Designing a minibinder against an mRNA interferase

The target is an mRNA interferase from unclassified Lachnospiraceae, or possibly one domain of it: MIETGGIYHISQNELPTGHEIWSNRPGIVISSNESLQTEGTVKIVYVSSKDRNRPNSVRISDKSFFHKNRGKKYREHIALCSQIHTVDKCRLESFYGKVSGKELKEIESAVKQTLF

The starting binder has 80 residues: MKIVKLLAMIYDEKKDESDNYTFTIKVEGGNVELLKVEPLKEDEEFDEEYPLDVSREKIMEVLKSKGLKVVNYQVVEIEQ

Co-folded model of the target and the binder:
């Protein structure tokens, strides 16, 4: 079941151009649980393994990831909260983890700063 | 009777933190009994997920009754 703060594998779109953000990456659900019950799309922020000093980035603890999804490559989990995406629910695949309450609050704050 | 190992992610509300554990459960006639909980060892890996004929809801109910906040789990071993 898809939940707010859940981390999922986000599958690639059908027609990539090579210059778009179409990678198979973890995404954090930022849609409310109420909207998840009624809508066919989900709002997410992607998780990057690289910190490039982007504004409104939130670090996600390795402990927020389920066993097989605890990455060793680059050793970073950075939520890119400046880039909010709306994706079809069918693109949310394997469960990767769930952010802590503190992390979700930080993501909420970062997202709000991106918008206002 | 089956002895089943689960790989589970457990949320600790006091620490606001989760971690992975292995659970050993006994499944018999649709009944589920929690036998053992161990922290997941750093070098322990599971390659496959196995189907189980007891419902996910039943397993979650039993774990919740023990005060556990299970975020998710996979069935990683079955022994008959």
């Amino acid at each position: 079941m898809i939940e707010t703060g859940g981390i999922y594998h986000i599958s690639q779109n059908e027609l990539p151009t090579g210059h778009e953000i179409w990678s198979n990456r973890p995404g954090i659900v930022i849609s409310s649980n109420e909207s998840l019950q009624t809508e066919g799309t989900v709002k997410i922020v992607y998780v990057s393994s690289k910190d490039r000093n982007r504004p409104n980035s939130v670090r996600i603890s390795d402990k927020s990831f389920f066993h097989k999804n605890r990455g060793k490559k680059y050793r970073e989990h950075i939520a890119l909260c400046s880039q909010i995406h709306t994706v079809d629910k069918c693109r949310l695949e394997s469960f990767y983890g769930k952010v802590s309450g503190k992390e979700l609050k930080e993501i909420e704050s970062a997202v709000k700063q991106t918008l206002f | 009777m089956k002895i089943v190992k689960l790989l589970a992610m457990i949320y600790d509300e006091k620490k606001d933190e989760s971690d992975n554990y292995t659970f050993t459960i006994k499944v018999e006639g649709g009944n589920v009994e929690l036998l053992k909980v161990e922290p997941l060892k750093e070098d322990e890996e599971f390659d496959e997920e196995y189907p189980l004929d007891v419902s996910r809801e039943k397993i979650m109910e039993v774990l919740k009754s023990k005060g556990l906040k299970v975020v998710n789990y996979q069935v990683v071993e079955i022994e008959q």

The target site comprises K63, S64, H67, K68, G101 and K102 in helices, G97 and K98 in strands, and F65, F66, R70, F95 and S100 in loops. Every structure and binding effect here comes from computation, not measurement. Edits are always to the binder, and each mutant is compared with the reference, the best design so far.

What does D16E do on the binder's second strand? It gives a poorer predicted binder. D16 rests against target S100 and G101 and hydrogen-bonds to the backbone of G101 and K102, whereas the mutant has no reliable placement. Glutamate keeps the charge, so its extra length may be the problem.

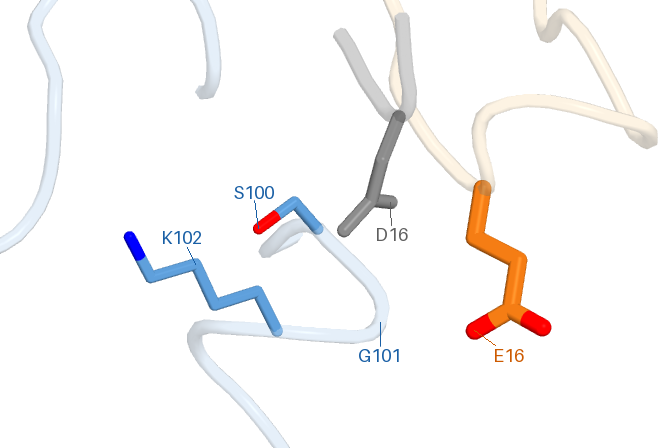
D16E beside target S100, G101 and K102, with the old side chain gray, the new one orange and target residues blue. Throughout, dashed lines are the polar contacts of just the one model drawn; the text counts only contacts that most of the models share.

How does N72H, on the fourth strand, fare? This is a far better predicted binder and becomes the reference. Asparagine touches only target F95, while histidine also reaches F66. Its flat ring probably suits this aromatic patch better than a small amide does.

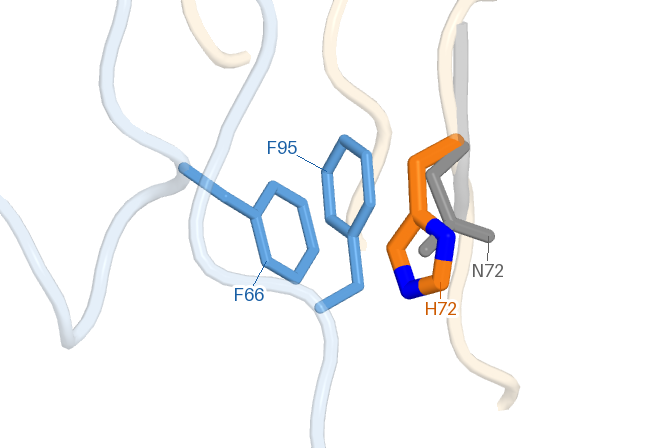
N72H with target F66 and F95.

What about L7H, on the first strand? The predicted binder is far poorer. L7 lies against target F66 and H67, but the mutant's position is uncertain, so contacts cannot explain the loss.

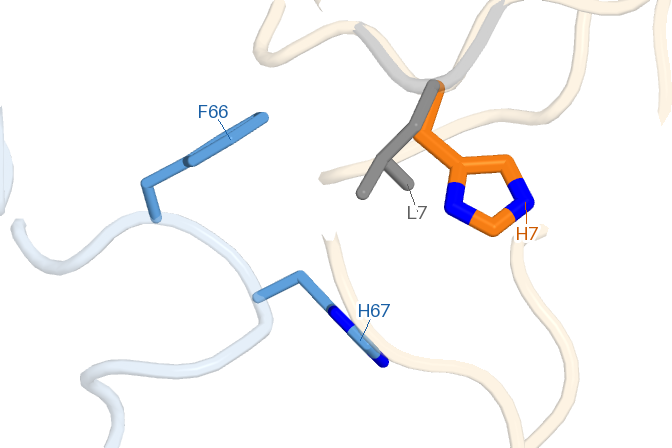
L7H laid onto the earlier design's pose, with target F66 and H67.

What comes of L7F/A8I/D19E/L40A? Together they make a far poorer predicted binder. F7 retains target F66 and H67, and I8, like alanine, only grazes F66. However, E19 keeps the salt bridge to target K63 without the one to R70, A40 loses H67, and binder N20 shifts from H67 to the F65 and F66 backbone. A weaker hold around H67 and R70 may be responsible.

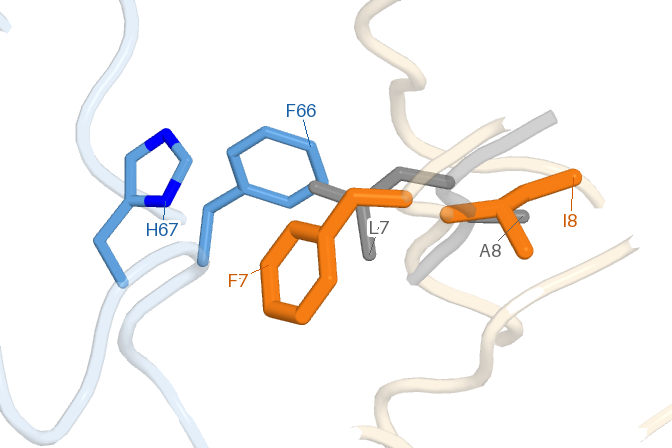
L7F and A8I with target F66 and H67.

And N20T/G30K/F46V/H72N? The result is a far poorer predicted binder, with no dependable binding geometry. It removes N20, which hydrogen-bonds to the target's H67 backbone, and changes F46, whose backbone bonds to K68; G30 has no steady contact. Undoing the helpful N72H is a likely contributor.

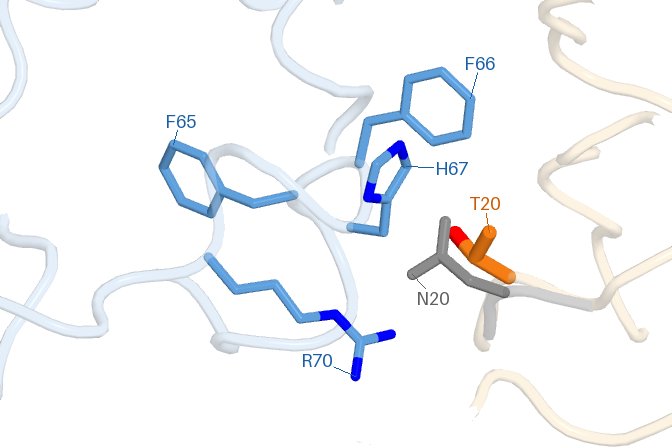
N20T with target F65, F66, H67 and R70.

Where does N20T/E44R/F46E/D47N land? It is a poorer predicted binder. T20 keeps target F66 but loses H67, and the edited loop residues lose their contacts with H67 and K68, including the backbone hydrogen bonds. Binder D19 also gives up its salt bridge to K63. The blame cannot be assigned to one edit.

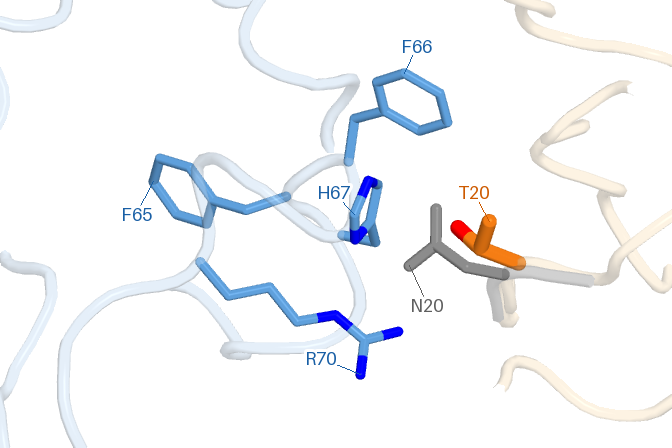
N20T near target F65, F66, H67 and R70.

What happens with D16R? A far poorer predicted binder results, without a trustworthy placement. Backbone NH groups at the start of a helix, as target G101 and K102 appear to be, suit a short hydrogen-bond acceptor like aspartate. Arginine is long, positive and a donor.

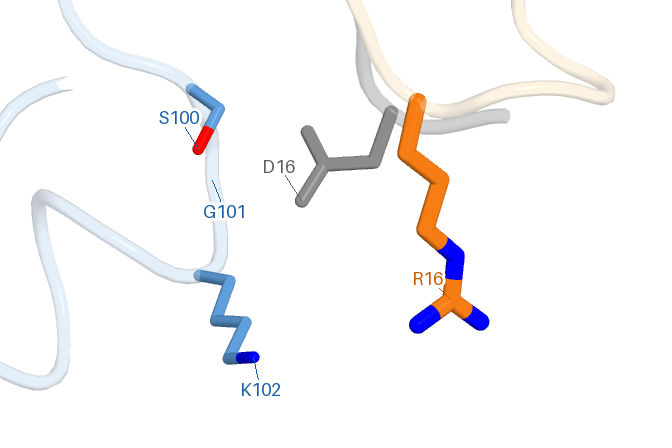
D16R laid onto the earlier design's pose, with target S100, G101 and K102.

What is the effect of L7D/Y11D/E44D/Q74E? This mutant is a far poorer predicted binder and finds no clear position. In the reference, L7 and Q74 touch target F66, Y11 brushes G101, and the E44 backbone bonds to H67. Placing carboxylates beside the nonpolar F66 ring is plausibly costly.

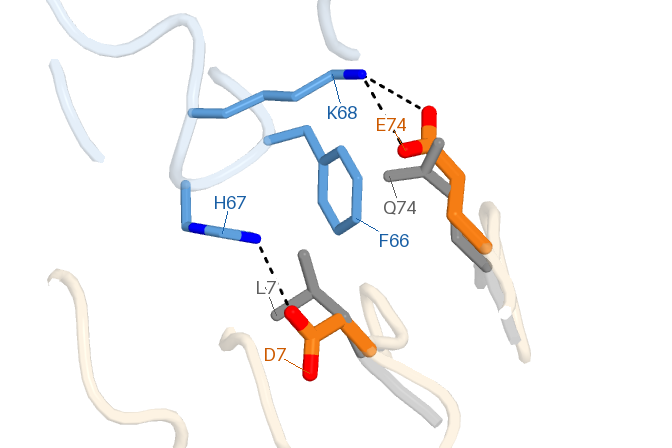
L7D and Q74E with target F66, H67 and K68.

Does the loop edit E45Q matter? It leaves an about equally good predicted binder, and the reference stays. The faint contact of E45 with target H67 disappears, as does the backbone hydrogen bond from binder E44 to H67. Both seem dispensable.

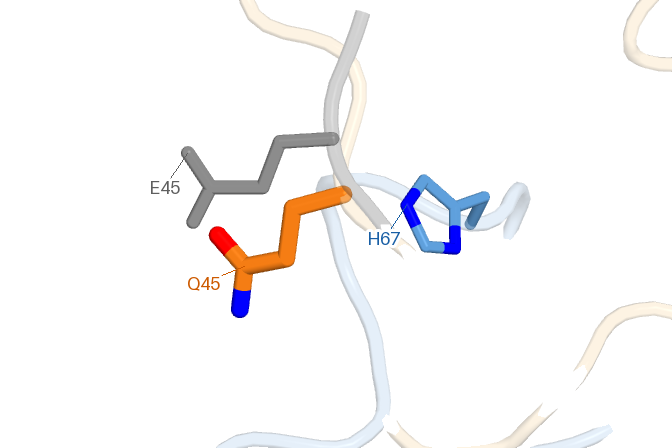
E45Q with target H67.

What does L40D bring to another loop position? It yields a poorer predicted binder. Leucine leans on target H67 and aspartate does not. Binder N20 also loses its hold on H67, although F46 moves against it. The leucine's nonpolar bulk may help seat this histidine.

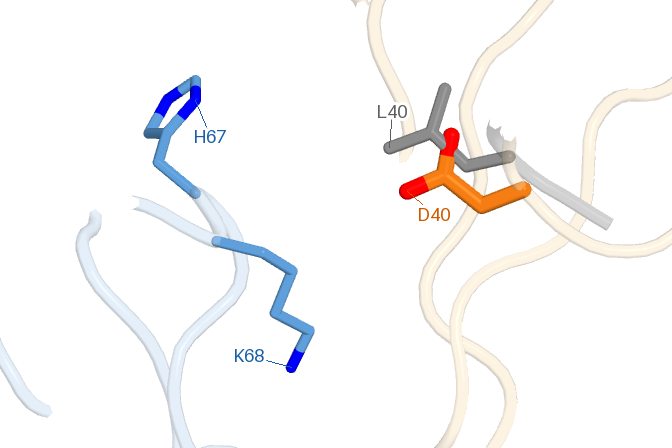
L40D with target H67 and K68.

How does E17D compare, on the second strand? It is a far poorer predicted binder. The shorter side chain trades target K63 for S100. Its neighbor D16 loses its side-chain hydrogen bonds to G101 and K102, gaining a backbone-to-backbone bond with G101 instead, and binder M9 leaves S64. The damage may therefore come largely through D16.

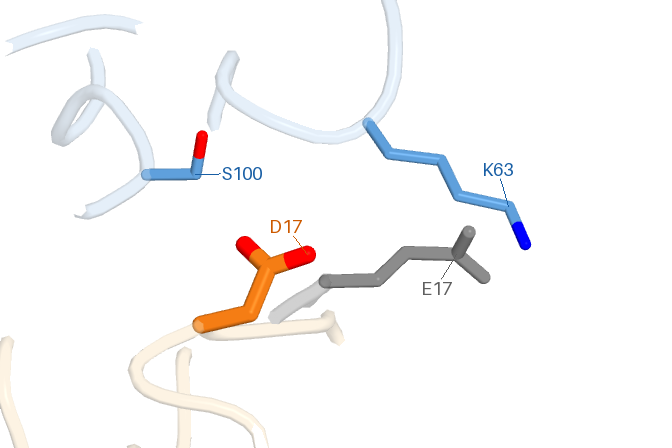
E17D with target K63 and S100.

What follows from L7H/E44S/D47L/Y50K? The combination is a better predicted binder, and all its edits enter the reference. H7 keeps leucine's contacts with target F66 and H67 and adds a hydrogen bond to H67. S44, L47 and K50 make no steady contact, while binder F46 settles against K68 and N20 moves its backbone bond from H67 to F65. Since L7H alone is a far poorer predicted binder, the gain seems to depend on the accompanying loop edits.

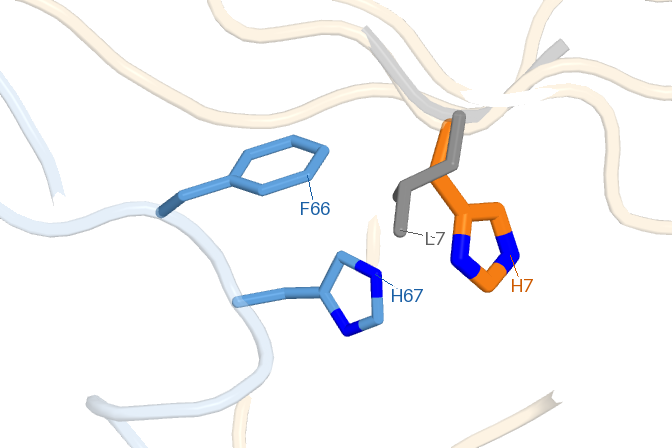
L7H with target F66 and H67.

What about F23L, on the second strand? This makes a better predicted binder and is carried forward. Neither side chain steadily touches the target, yet binder N20 switches back from the F65 backbone to that of H67, and H7 leaves F66. The effect is presumably indirect, perhaps through the binder's own packing.

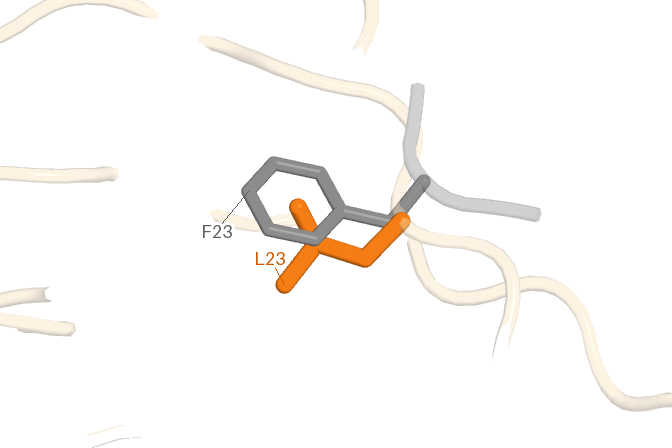
F23L, with no target residue close enough to draw.

How does V71F do on the fourth strand? The mutant is a poorer predicted binder. Valine touches target F95 and K98, but phenylalanine keeps only K98, and binder H7 loses both its contact and its hydrogen bond with H67. The larger ring may nudge the sheet out of place.

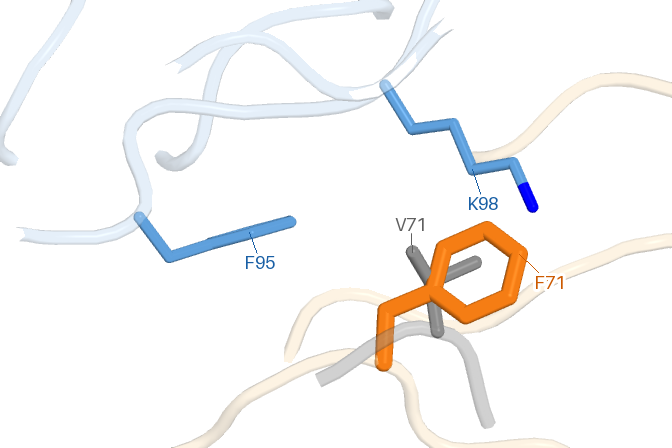
V71F with target F95 and K98.

What is the outcome of M9F/D16Q/E17D/Q74W? They produce a far poorer predicted binder whose placement is unresolved. M9 spans target S64, F65, F66, F95 and G97, a surface that a rigid ring may fit badly, and tryptophan adds bulk where Q74 meets F66. But the mutant also replaces D16 and repeats E17D, which could suffice to explain the result.

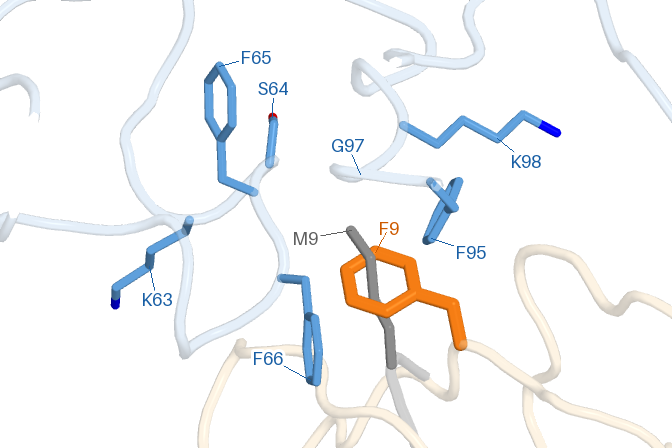
M9F with target K63, S64, F65, F66, F95, G97 and K98.

And H7G/A8I/N20V/L40S? Here the predicted binder is poorer. H7, N20 and L40 all contact target H67, and none of their replacements does: G7 and I8 just skim F66, V20 rests on it, and S40 has no steady partner. Binder D19 also swaps its R70 salt bridge for K68. Leaving H67 uncovered is a likely cause.

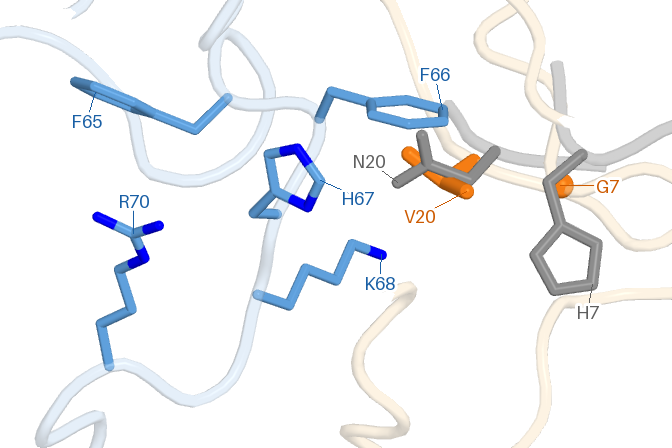
N20V and H7G with target F65, F66, H67, K68 and R70.

What do A8I/M9I/D16N/L40I do together? They give a far poorer predicted binder that cannot be placed reliably. A8 hardly reaches target F66, but the other positions matter to the reference's contacts. Branched isoleucine may not match M9 across the aromatic patch or L40 at H67, and N16 lacks aspartate's charge beside G101 and K102. These effects are not separated.

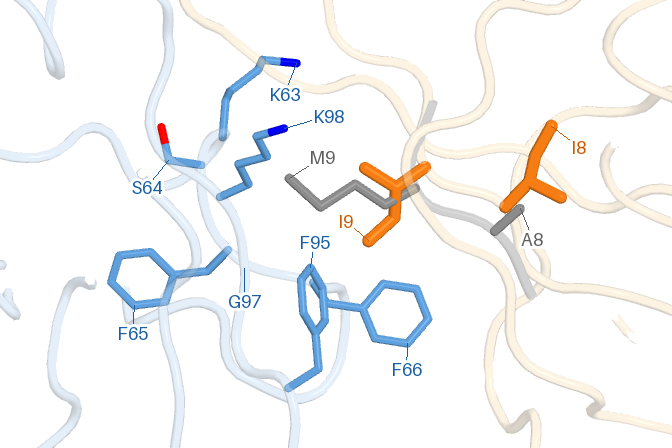
M9I and A8I laid onto the earlier design's pose, with target K63, S64, F65, F66, F95, G97 and K98.

How does K5E/N20Y/H72Y/Q74Y turn out? It is a far poorer predicted binder, with no settled arrangement on the target. K5 has no steady contact, but N20 bonds to the target's H67 backbone, and H72 and Q74 both meet F66. Tyrosines at all these positions may crowd the site.

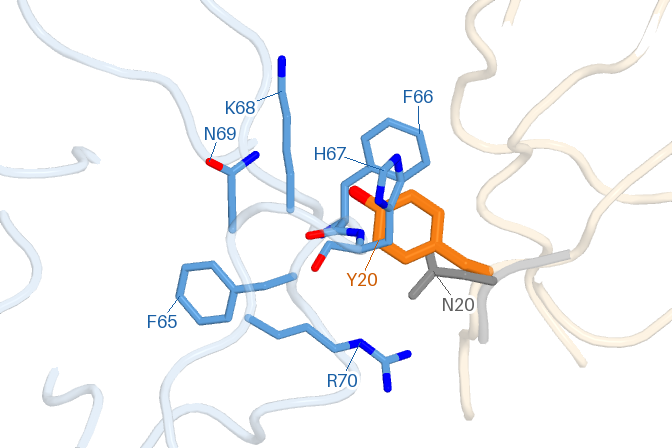
N20Y laid onto the earlier design's pose, with target F65, F66, H67, K68, N69 and R70.

The best design carries L7H/F23L/E44S/D47L/Y50K/N72H. It is a far better predicted binder than the start, with a confidently modelled interface: MKIVKLHAMIYDEKKDESDNYTLTIKVEGGNVELLKVEPLKEDSEFLEEKPLDVSREKIMEVLKSKGLKVVHYQVVEIEQ

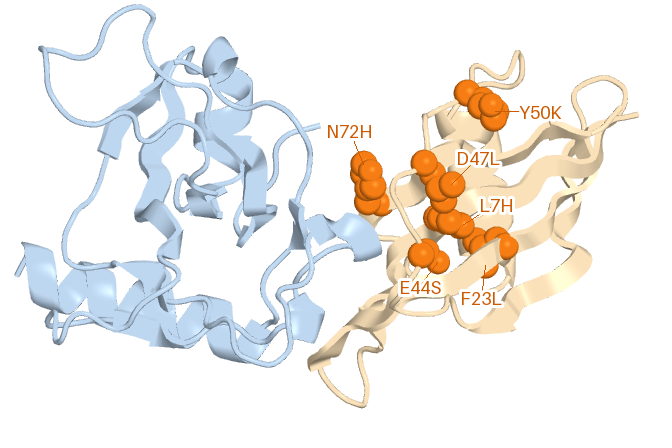
The final complex, with the target pale blue, the binder pale orange and side chains that differ from the start as orange spheres.

The predictions favor a binder that covers the target's F66 and F95 patch with flexible M9, compact V71, the ring of H72 and neutral Q74. They favor a short carboxylate, D16, at the G101 and K102 backbone, with glutamate retained next door at 17, and D19 pairing with target K63 and R70. Around target H67, they favor nonpolar L40 and the hydrogen-bonding N20 and H7, the last only alongside its loop edits. Leucine at 23 helps without steady contact. The evidence for M9, D19, N20 and Q74 is less direct, since they change only in combinations.

The predictions argue against longer or positive side chains at binder position 16, aspartate at 17 or 40, a bulky ring at 71, and combinations that uncover target H67 or surround F66 with acids or tyrosines.